The site on this target, an aminoglycoside phosphotransferase domain-containing protein from unclassified Caudoviricetes, posed a problem of mixed chemistry. Leucine, methionine and aromatic side chains lay across helix and strand, with lysines scattered among them. A binder had to cover that greasy surface while accommodating the charges beside it.

Target sequence: MNLLNKALVKMFMLAGCRSRICGRDRQVFILKKCVVKIPVMSNGWFEFVRGYYSNLKEMDSIRGYEGNFPEHLPEILGSYLFGLVVVYKKYREIMDGKDDNETGDFAEYTRFLGKLDDIRRNEKNSEKYIWTQDTKIFNFGWDKYGRVVVIDLGTPY

Starting design, a 69-residue minibinder: SIIISELVEAFLDALGHQFSGGDYDDDDDESEDDRRRIRRNARRVLRKMLKDDDAIVRAVATEALRRLQ

Modelled complex:
């Protein structure tokens, strides 16, 4: 586990990526046009298993989606090492990644909430898809058409 | 060994998406130039990894570079 983590981290950091921990269980490498998600491996076995399960569950949720609005799901570009490493299309961060309390861009935040509310009201199985109930801006992004895309579908329990 | 093959594929895939699909969707010749650029960037990173203090990072870089030849 540490061997794979050291190599992956070094490889992407030397490529000039930013890196951040998303949630408690995954590390995300941010490239120009994509993001790479791997389990956090430095916090012990349970956090690793949780992060790996999060990768698998997220892909299953995207691939098995049967709701009304598939355009709001992120594009999986590739999956490697049995889902340990997943590559997603990069979407533009809501409010450029700033907290709604810090930015003051209330118009963009209101537009985001309005679009989520529209999805929630019109999704035939909204309670089945937990991300439709989420309002945290860092779990979403904008596509090139101004549509909301969920970029973190939720942590498995 | 299969682990290193998967690592190299993941790395090349991620680097490949650094170039916008919209800018390159229309021309296969640009795809060839993009492929060369991707591999050049990948080798540059891997050559830096050959200088890492960790022997395992160096070993991974050595094997990954061989696979890019």
């Amino acid at each position: 586990m540490n061997l794979l983590n050291k190599a992956l981290v070094k490889m992407f950091m030397l490529a000039g990526c930013r890196s951040r921990i998303c949630g408690r269980d995954r590390q995300v490498f941010i490239l120009k046009k994509c993001v790479v998600k791997i389990p956090v491996m430095s916090n012990g076995w349970f956090e690793f298993v949780r992060g790996y399960y999060s990768n698998l569950k997220e892909m299953d949720s995207i691939r098995g989606y049967e709701g009304n609005f598939p355009e709001h799901l992120p594009e999986i570009l590739g999956s490697y090492l049995f889902g340990l490493v997943v590559v997603y299309k990069k979407y533009r961060e809501i409010m450029d990644g700033k907290d709604d309390n810090e930015t003051g861009d209330f118009a963009e935040y209101t537009r985001f909430l309005g679009k989520l509310d529209d999805i929630r009201r019109n999704e035939k199985n909204s309670e089945k898809y937990i991300w439709t109930q989420d309002t945290k801006i860092f779990n979403f992004g904008w596509d090139k058409y101004g549509r909301v895309v969920v970029i973190d579908l939720g942590t498995p329990y | 060994s299969i682990i290193i093959s998967e690592l190299v594929e993941a790395f090349l895939d991620a680097l490949g998406h650094q170039f916008s699909g919209g800018d390159y969707d229309d021309d296969d010749d640009e795809s060839e130039d993009d492929r060369r650029r991707i591999r050049r960037n990948a080798r540059r990173v891997l050559r830096k990894m050959l200088k890492d203090d960790d022997a395992i990072v160096r070993a991974v870089a050595t094997e990954a570079l061989r696979r890019l030849q």

Structures and outcomes alike came from computer prediction, without any lab measurement. At the start, the binder's first helix lay along the target from L81 and Y80 toward L31 and K32, while its second and third helices, and the loop between them, met the target stretch from L3 to A15. Each variant was made from the best design so far and compared with it.

## Variant 1: D25N

Binder D25 sat in a loop, with no steady target contact. The D25N variant's predicted affinity stayed about level with the starting design. Asparagine found no partner either, so the lost charge apparently mattered little.

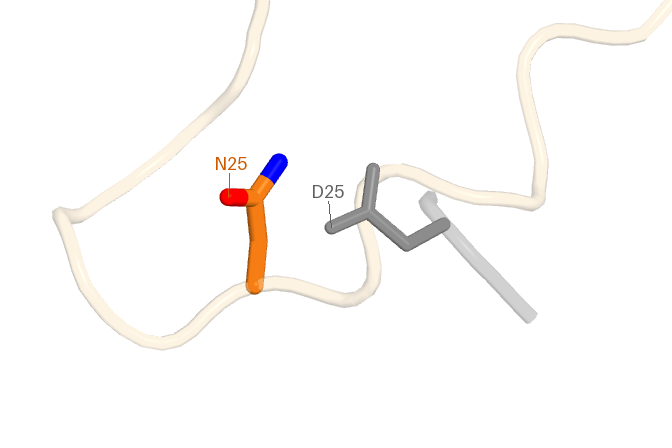
D25N, with the old binder laid onto the new pose and no target residue close enough to draw; close-ups show the old side chain in gray, the new one in orange and target residues in blue. Each close-up shows one of several predicted models, with close polar atoms joined by dashes; the text follows the consensus of the predictions, so the two can differ.

## Variant 2: V60I

Binder V60, in helix 3, touched target A7. With V60I, modelled binding held steady. Isoleucine kept that contact, and binder M49 picked up target K10. Either branched side chain seemed adequate to cover the small alanine.

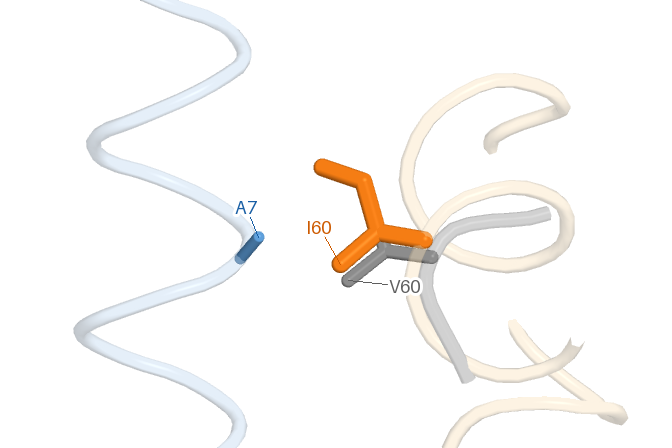
V60I beside target A7.

## Variant 3: I3M

Binder I3, near the start of helix 1, rested against target L81. When the binder took on I3M, its predicted engagement was preserved. Methionine met the same leucine, and binder L7 gained a contact with target M11. One nonpolar side chain had presumably just stood in for another.

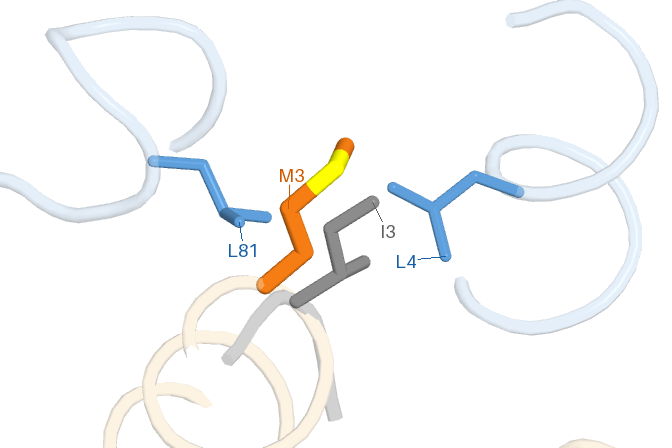
I3M with target L4 and L81.

## Variant 4: I56M

Binder I56, in helix 3, leaned on target L3. The I56M variant's computed affinity roughly matched the best design so far. Methionine still reached L3, and binder M49 again gained target K10. Branching did not appear essential here.

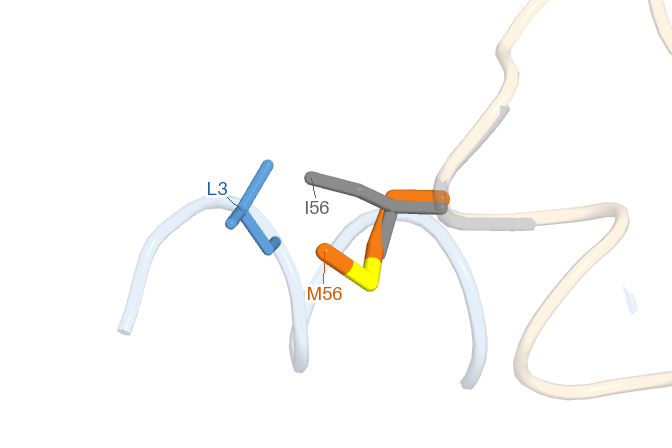
I56M beside target L3.

## Variant 5: F11M

Binder F11, in the middle of helix 1, contacted target M11, F12 and A15. With F11M, predicted binding improved greatly, and the substitution was carried forward.

The methionine itself touched only target M11, but its neighbours shifted. Binder L15 reached target M11, and binder H17 settled against target K33 with a backbone-to-backbone hydrogen bond. Binder Q18 lost side-on contact with target K32, and binder V45 left target M11. The rigid ring may have propped the helix away from the surface, whereas a slimmer, flexible side chain let it seat better.

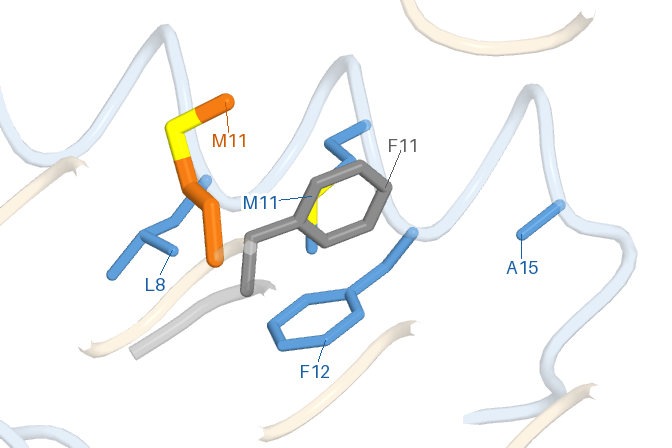
F11M among target L8, M11, F12 and A15.

## Variant 6: D25E

In the design carrying F11M, binder loop residue D25 touched target K144. On taking D25E, the binder was expected to engage the target about as well as before. The longer glutamate kept K144 and added a salt bridge to target R92. An ion pair on an exposed loop may repay little more than it costs in lost hydration and mobility.

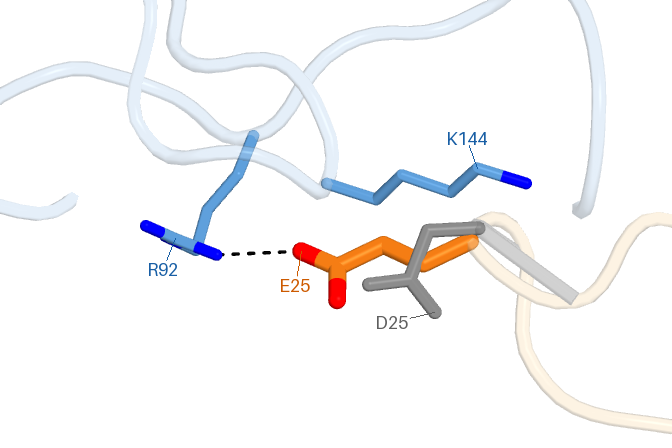
D25E with target R92 and K144.

## Variant 7: L7Y

Binder L7, in helix 1, lay against target L8 and L81. The L7Y variant's predicted affinity sank below the best design so far. Tyrosine touched target L4, A7, L8 and L81 and made hydrogen bonds to the backbone of L4, A7 and L8, while binder M11 gained target L8. Despite those contacts, a bulky ring with a polar tip probably suited this leucine-lined spot less well than leucine had.

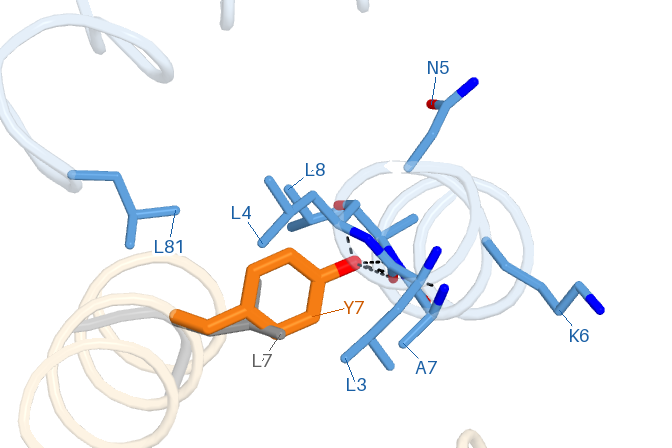
L7Y with target L4, A7, L8 and L81.

## Variant 8: I4L

Binder I4, in helix 1, had no lasting contact with the target. With I4L, computed binding was essentially unchanged. Leucine made no lasting contact either, as might be expected of a conservative change outside the interface.

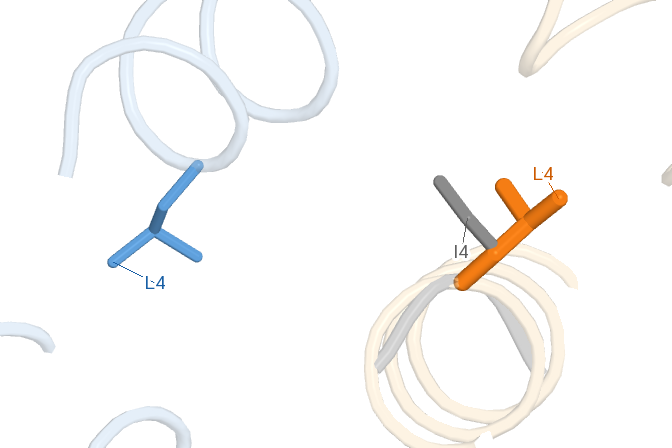
I4L near target L4.

## Variant 9: A10Y

Binder A10, in helix 1, faced target Y80. When the binder took on A10Y, its predicted engagement was severely impaired.

Tyrosine reached target L8, F12, V36, Y80, V85 and V87, and binder F19 and V45 gained target A15 and M11, respectively. However, binder L7 lost target L81, and binder E9 and D13 both lost target Y80. The ring likely acted as a wedge, reaching the hydrophobic residues by displacing its own helix.

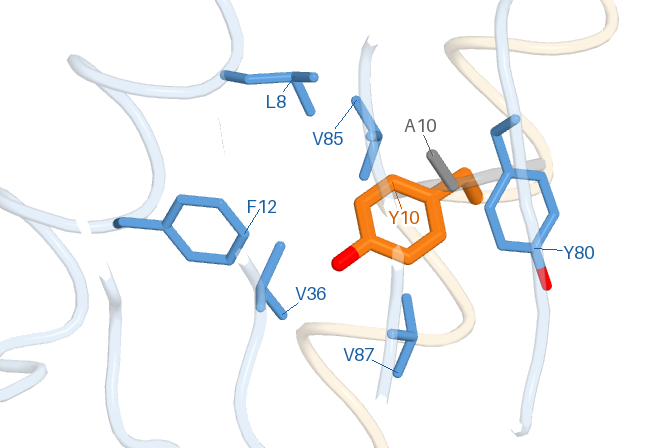
A10Y among target L8, F12, V36, Y80, V85 and V87.

## Variant 10: E9Y

Binder E9, in helix 1, also lay against target Y80. The E9Y variant's modelled affinity stayed close to the best design so far. Tyrosine kept the same partner and found no other, suggesting room for a ring but little reward for it.

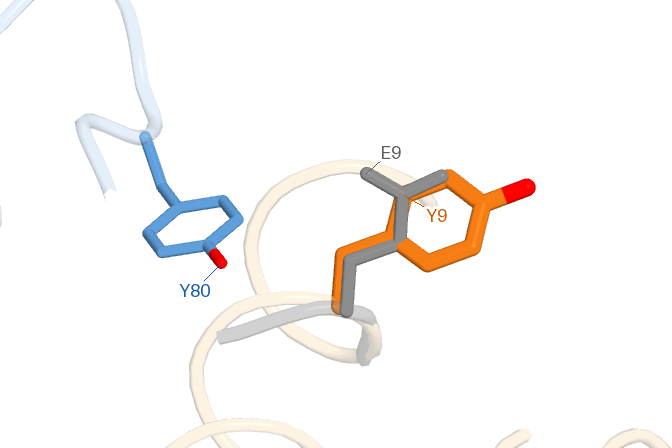
E9Y beside target Y80.

## Variant 11: A14K

Binder A14, in helix 1, contacted target F12. With A14K, predicted binding weakened sharply. The complex could not be modelled reliably, so no new contacts could be assigned. A long, charged side chain was probably hard to accommodate where a methyl group had faced an aromatic ring, though size and charge could not be separated.

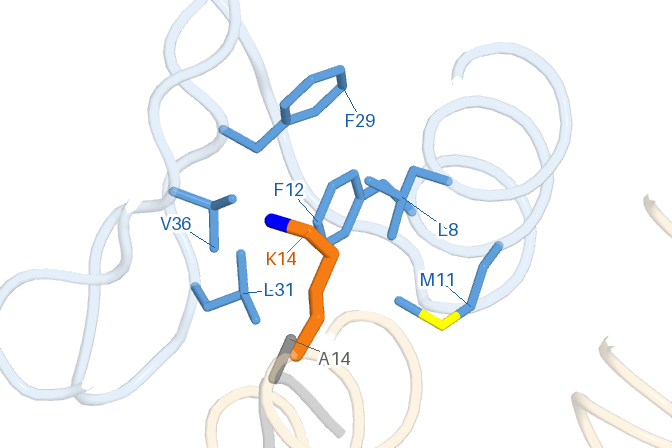
A14K laid onto the earlier design's pose, with target L8, M11, F12, F29, L31 and V36.

## Variant 12: Q18N

Binder Q18, at the end of helix 1, hydrogen-bonded to the backbone of target A15 and K32 and touched target C17 and L31. Once the binder carried Q18N, its expected engagement was badly impaired.

Asparagine kept A15 and L31 but lost K32 and C17. Binder H17 and G22 lost their backbone hydrogen bonds to target K33 and K32, respectively, and binder Y24 left K33. New contacts from binder L15 to target A15 and binder V57 to target K10 did not compensate. One methylene shorter, the amide apparently could no longer span the two backbone segments, and the adjoining loop loosened.

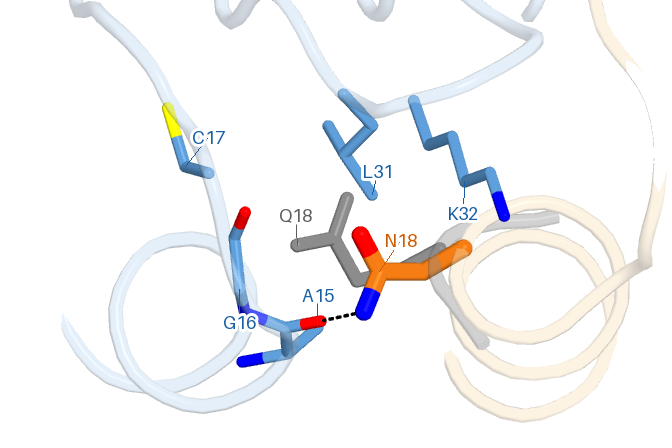
Q18N with target A15, G16, C17, L31 and K32.

## Variant 13: E9F

Position 9 of the binder was still glutamate, against target Y80. The E9F variant's predicted affinity remained level with the best design so far. Like tyrosine, phenylalanine touched only Y80, so neither charge nor aromaticity seemed decisive here.

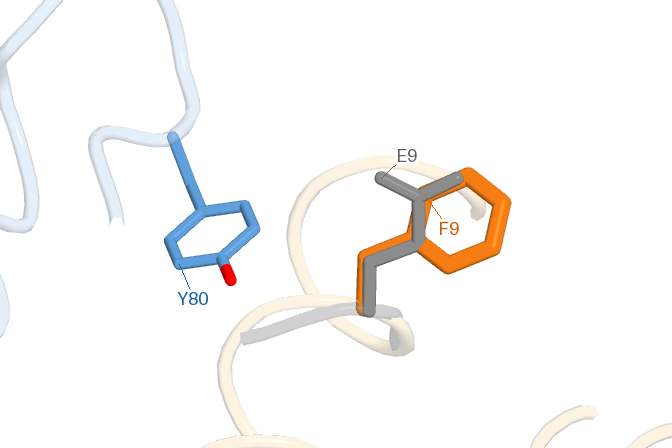
E9F beside target Y80.

## Variant 14: L15Q

Binder L15, in helix 1, rested on target M11. With L15Q, modelled binding fell steeply. Glutamine only grazed target A15. Binder Q18 regained side-on contact with target K32, but binder H17 lost its hold on target K33, and binder S20 lost a backbone hydrogen bond to K32. The leucine had likely provided a nonpolar support that kept this end of the helix in place.

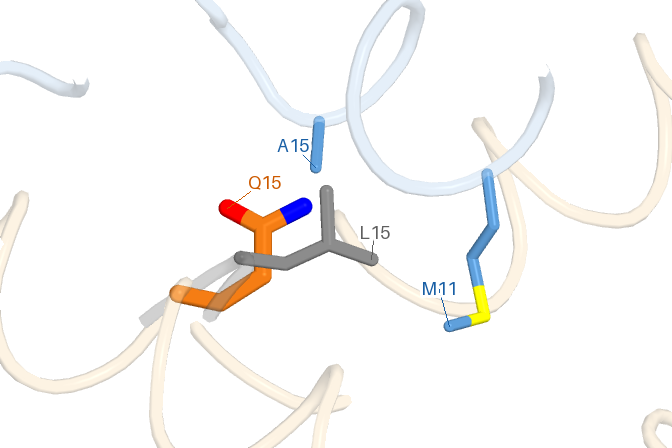
L15Q with target M11 and A15.

## Variant 15: I3V

Binder I3 still met target L81. When the binder took on I3V, its computed engagement was maintained. The smaller valine reached L81 too. Together with I3M, this suggested that the position tolerated nonpolar side chains of varied length.

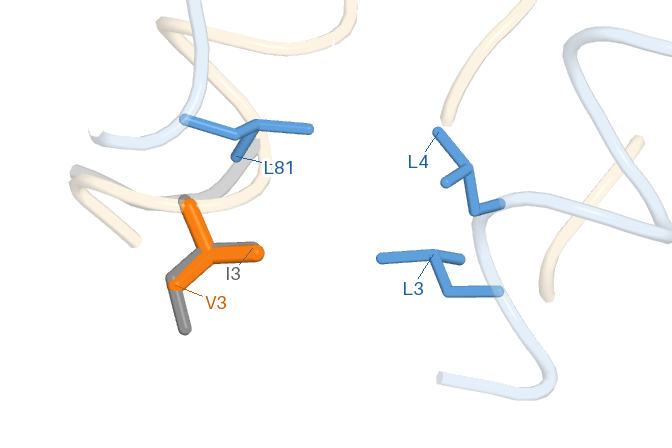
I3V with target L3, L4 and L81.

## Variant 16: D13L

Binder D13, in helix 1, lay against target Y80 and hydrogen-bonded to it. The D13L variant's predicted affinity rose above the best design so far, and the substitution was kept alongside F11M.

Leucine gave up the hydrogen bond but covered target L77, Y80 and V87. Binder Q18 gained a hydrogen bond to the backbone of target G16, and binder F19 reached target A15, while binder L7, A14 and Y24 lost target L81, F12 and K90, respectively. This strand surface was largely nonpolar, so burying leucine there was probably worth more than the carboxylate's hydrogen bond.

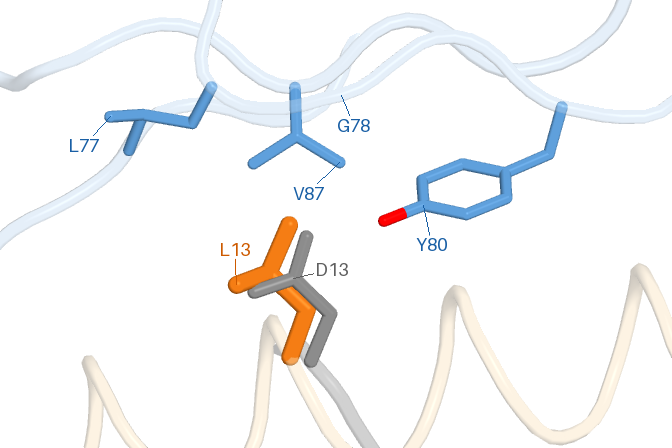
D13L with target L77, G78, Y80 and V87.

## Variant 17: A10Y

Binder A10 still faced target Y80, now in the design carrying F11M+D13L. With A10Y, predicted binding again weakened greatly. Tyrosine reached the same hydrophobic cluster as before, and binder Q18 gained target C17, but binder I3, E9 and L13 lost target L81, Y80 and L77, respectively. Similar losses in both backgrounds supported the idea that the ring was too large.

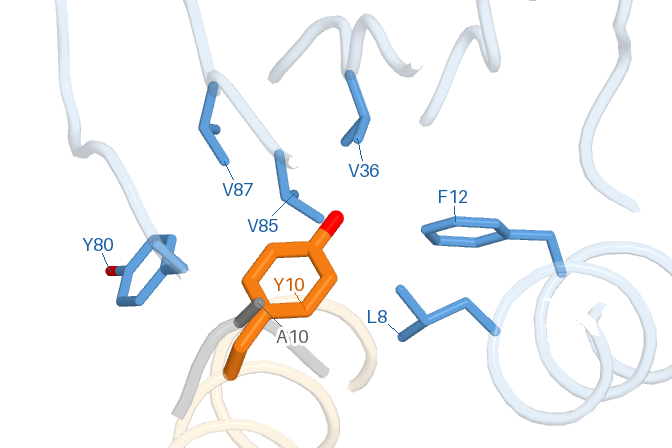
A10Y beside target L8, F12, V36, Y80, V85 and V87.

## Variant 18: R47E

Binder R47, in helix 2, had no stable target partner. When the binder took on R47E, its expected engagement was preserved. Glutamate had none either, so even a charge reversal was probably too remote to matter.

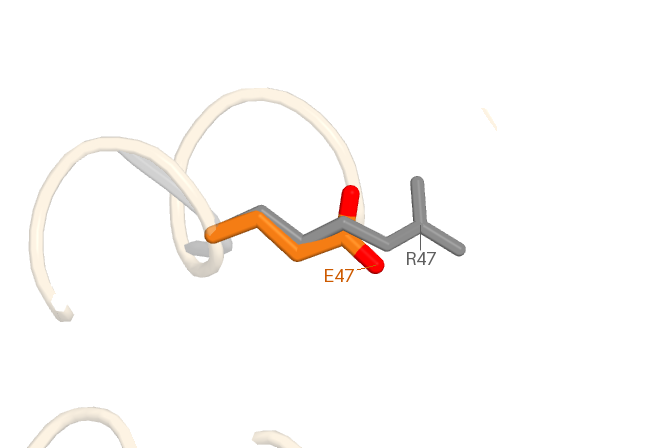
R47E, with no target residue close enough to draw.

## Variant 19: D54L

Binder D54, in the loop before helix 3, formed a salt bridge with target K6. The D54L variant's predicted affinity climbed above the best design so far, and the substitution was retained.

Leucine lay against target K6, A7 and K10. Binder L7 exchanged target L8 for target M11 and L81, and binder M11 gained target A15. Binder L15 lost target M11, and binder Q18 lost its hydrogen bond to target A15. Lysines have long hydrocarbon stems, and covering these together with the alanine likely outweighed an exposed salt bridge.

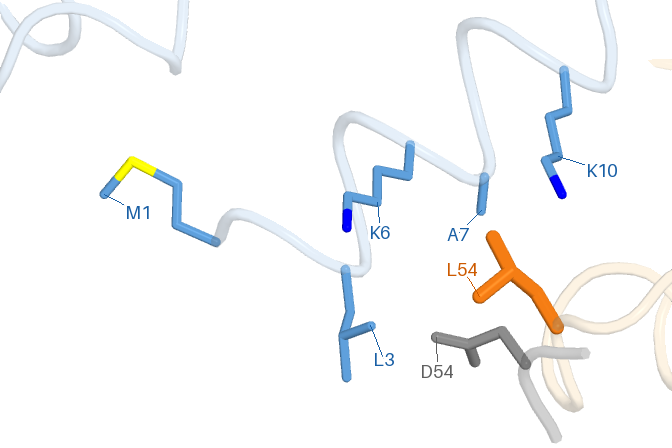
D54L with target L3, K6, A7 and K10.

## The resulting design

The best design overall carried F11M+D13L+D54L. It was predicted to bind far better than the starting design, with a confidently modelled interface.

Final sequence: SIIISELVEAMLLALGHQFSGGDYDDDDDESEDDRRRIRRNARRVLRKMLKDDLAIVRAVATEALRRLQ

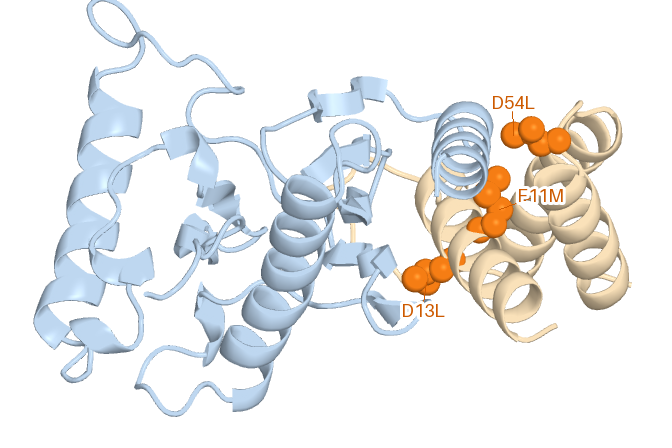
The whole final complex, with the target in pale blue, the binder in pale orange and side chains that differ from the start as orange spheres.

## What this target wants from a binder

The predictions favored a closely seated first helix with nonpolar side chains of the right size. On the binder, that meant flexible methionine at 11 against target M11 and A15, leucine at 13 over target L77, Y80 and V87, and leucines at 7 and 15. Alanine was preferred at binder positions 10 and 14, facing target Y80 and F12.

Polar contacts appeared most valuable around target K32 and K33. There, binder position 18 needed the reach of glutamine, and binder H17 and the following loop supplied further hydrogen bonds. Beside target K6, A7 and K10, the predictions preferred leucine to aspartate at binder position 54, while binder D52 and D53 paired with the charge of K10.

Binder positions 3, 4, 9, 25, 47, 56 and 60 tolerated the substitutions tried without clear predicted gain. The changes to avoid were tyrosine at 7 or 10, lysine at 14, glutamine at 15 and a shorter amide at 18. Extra contacts at one residue did not ensure better predicted binding, especially when its neighbours lost theirs.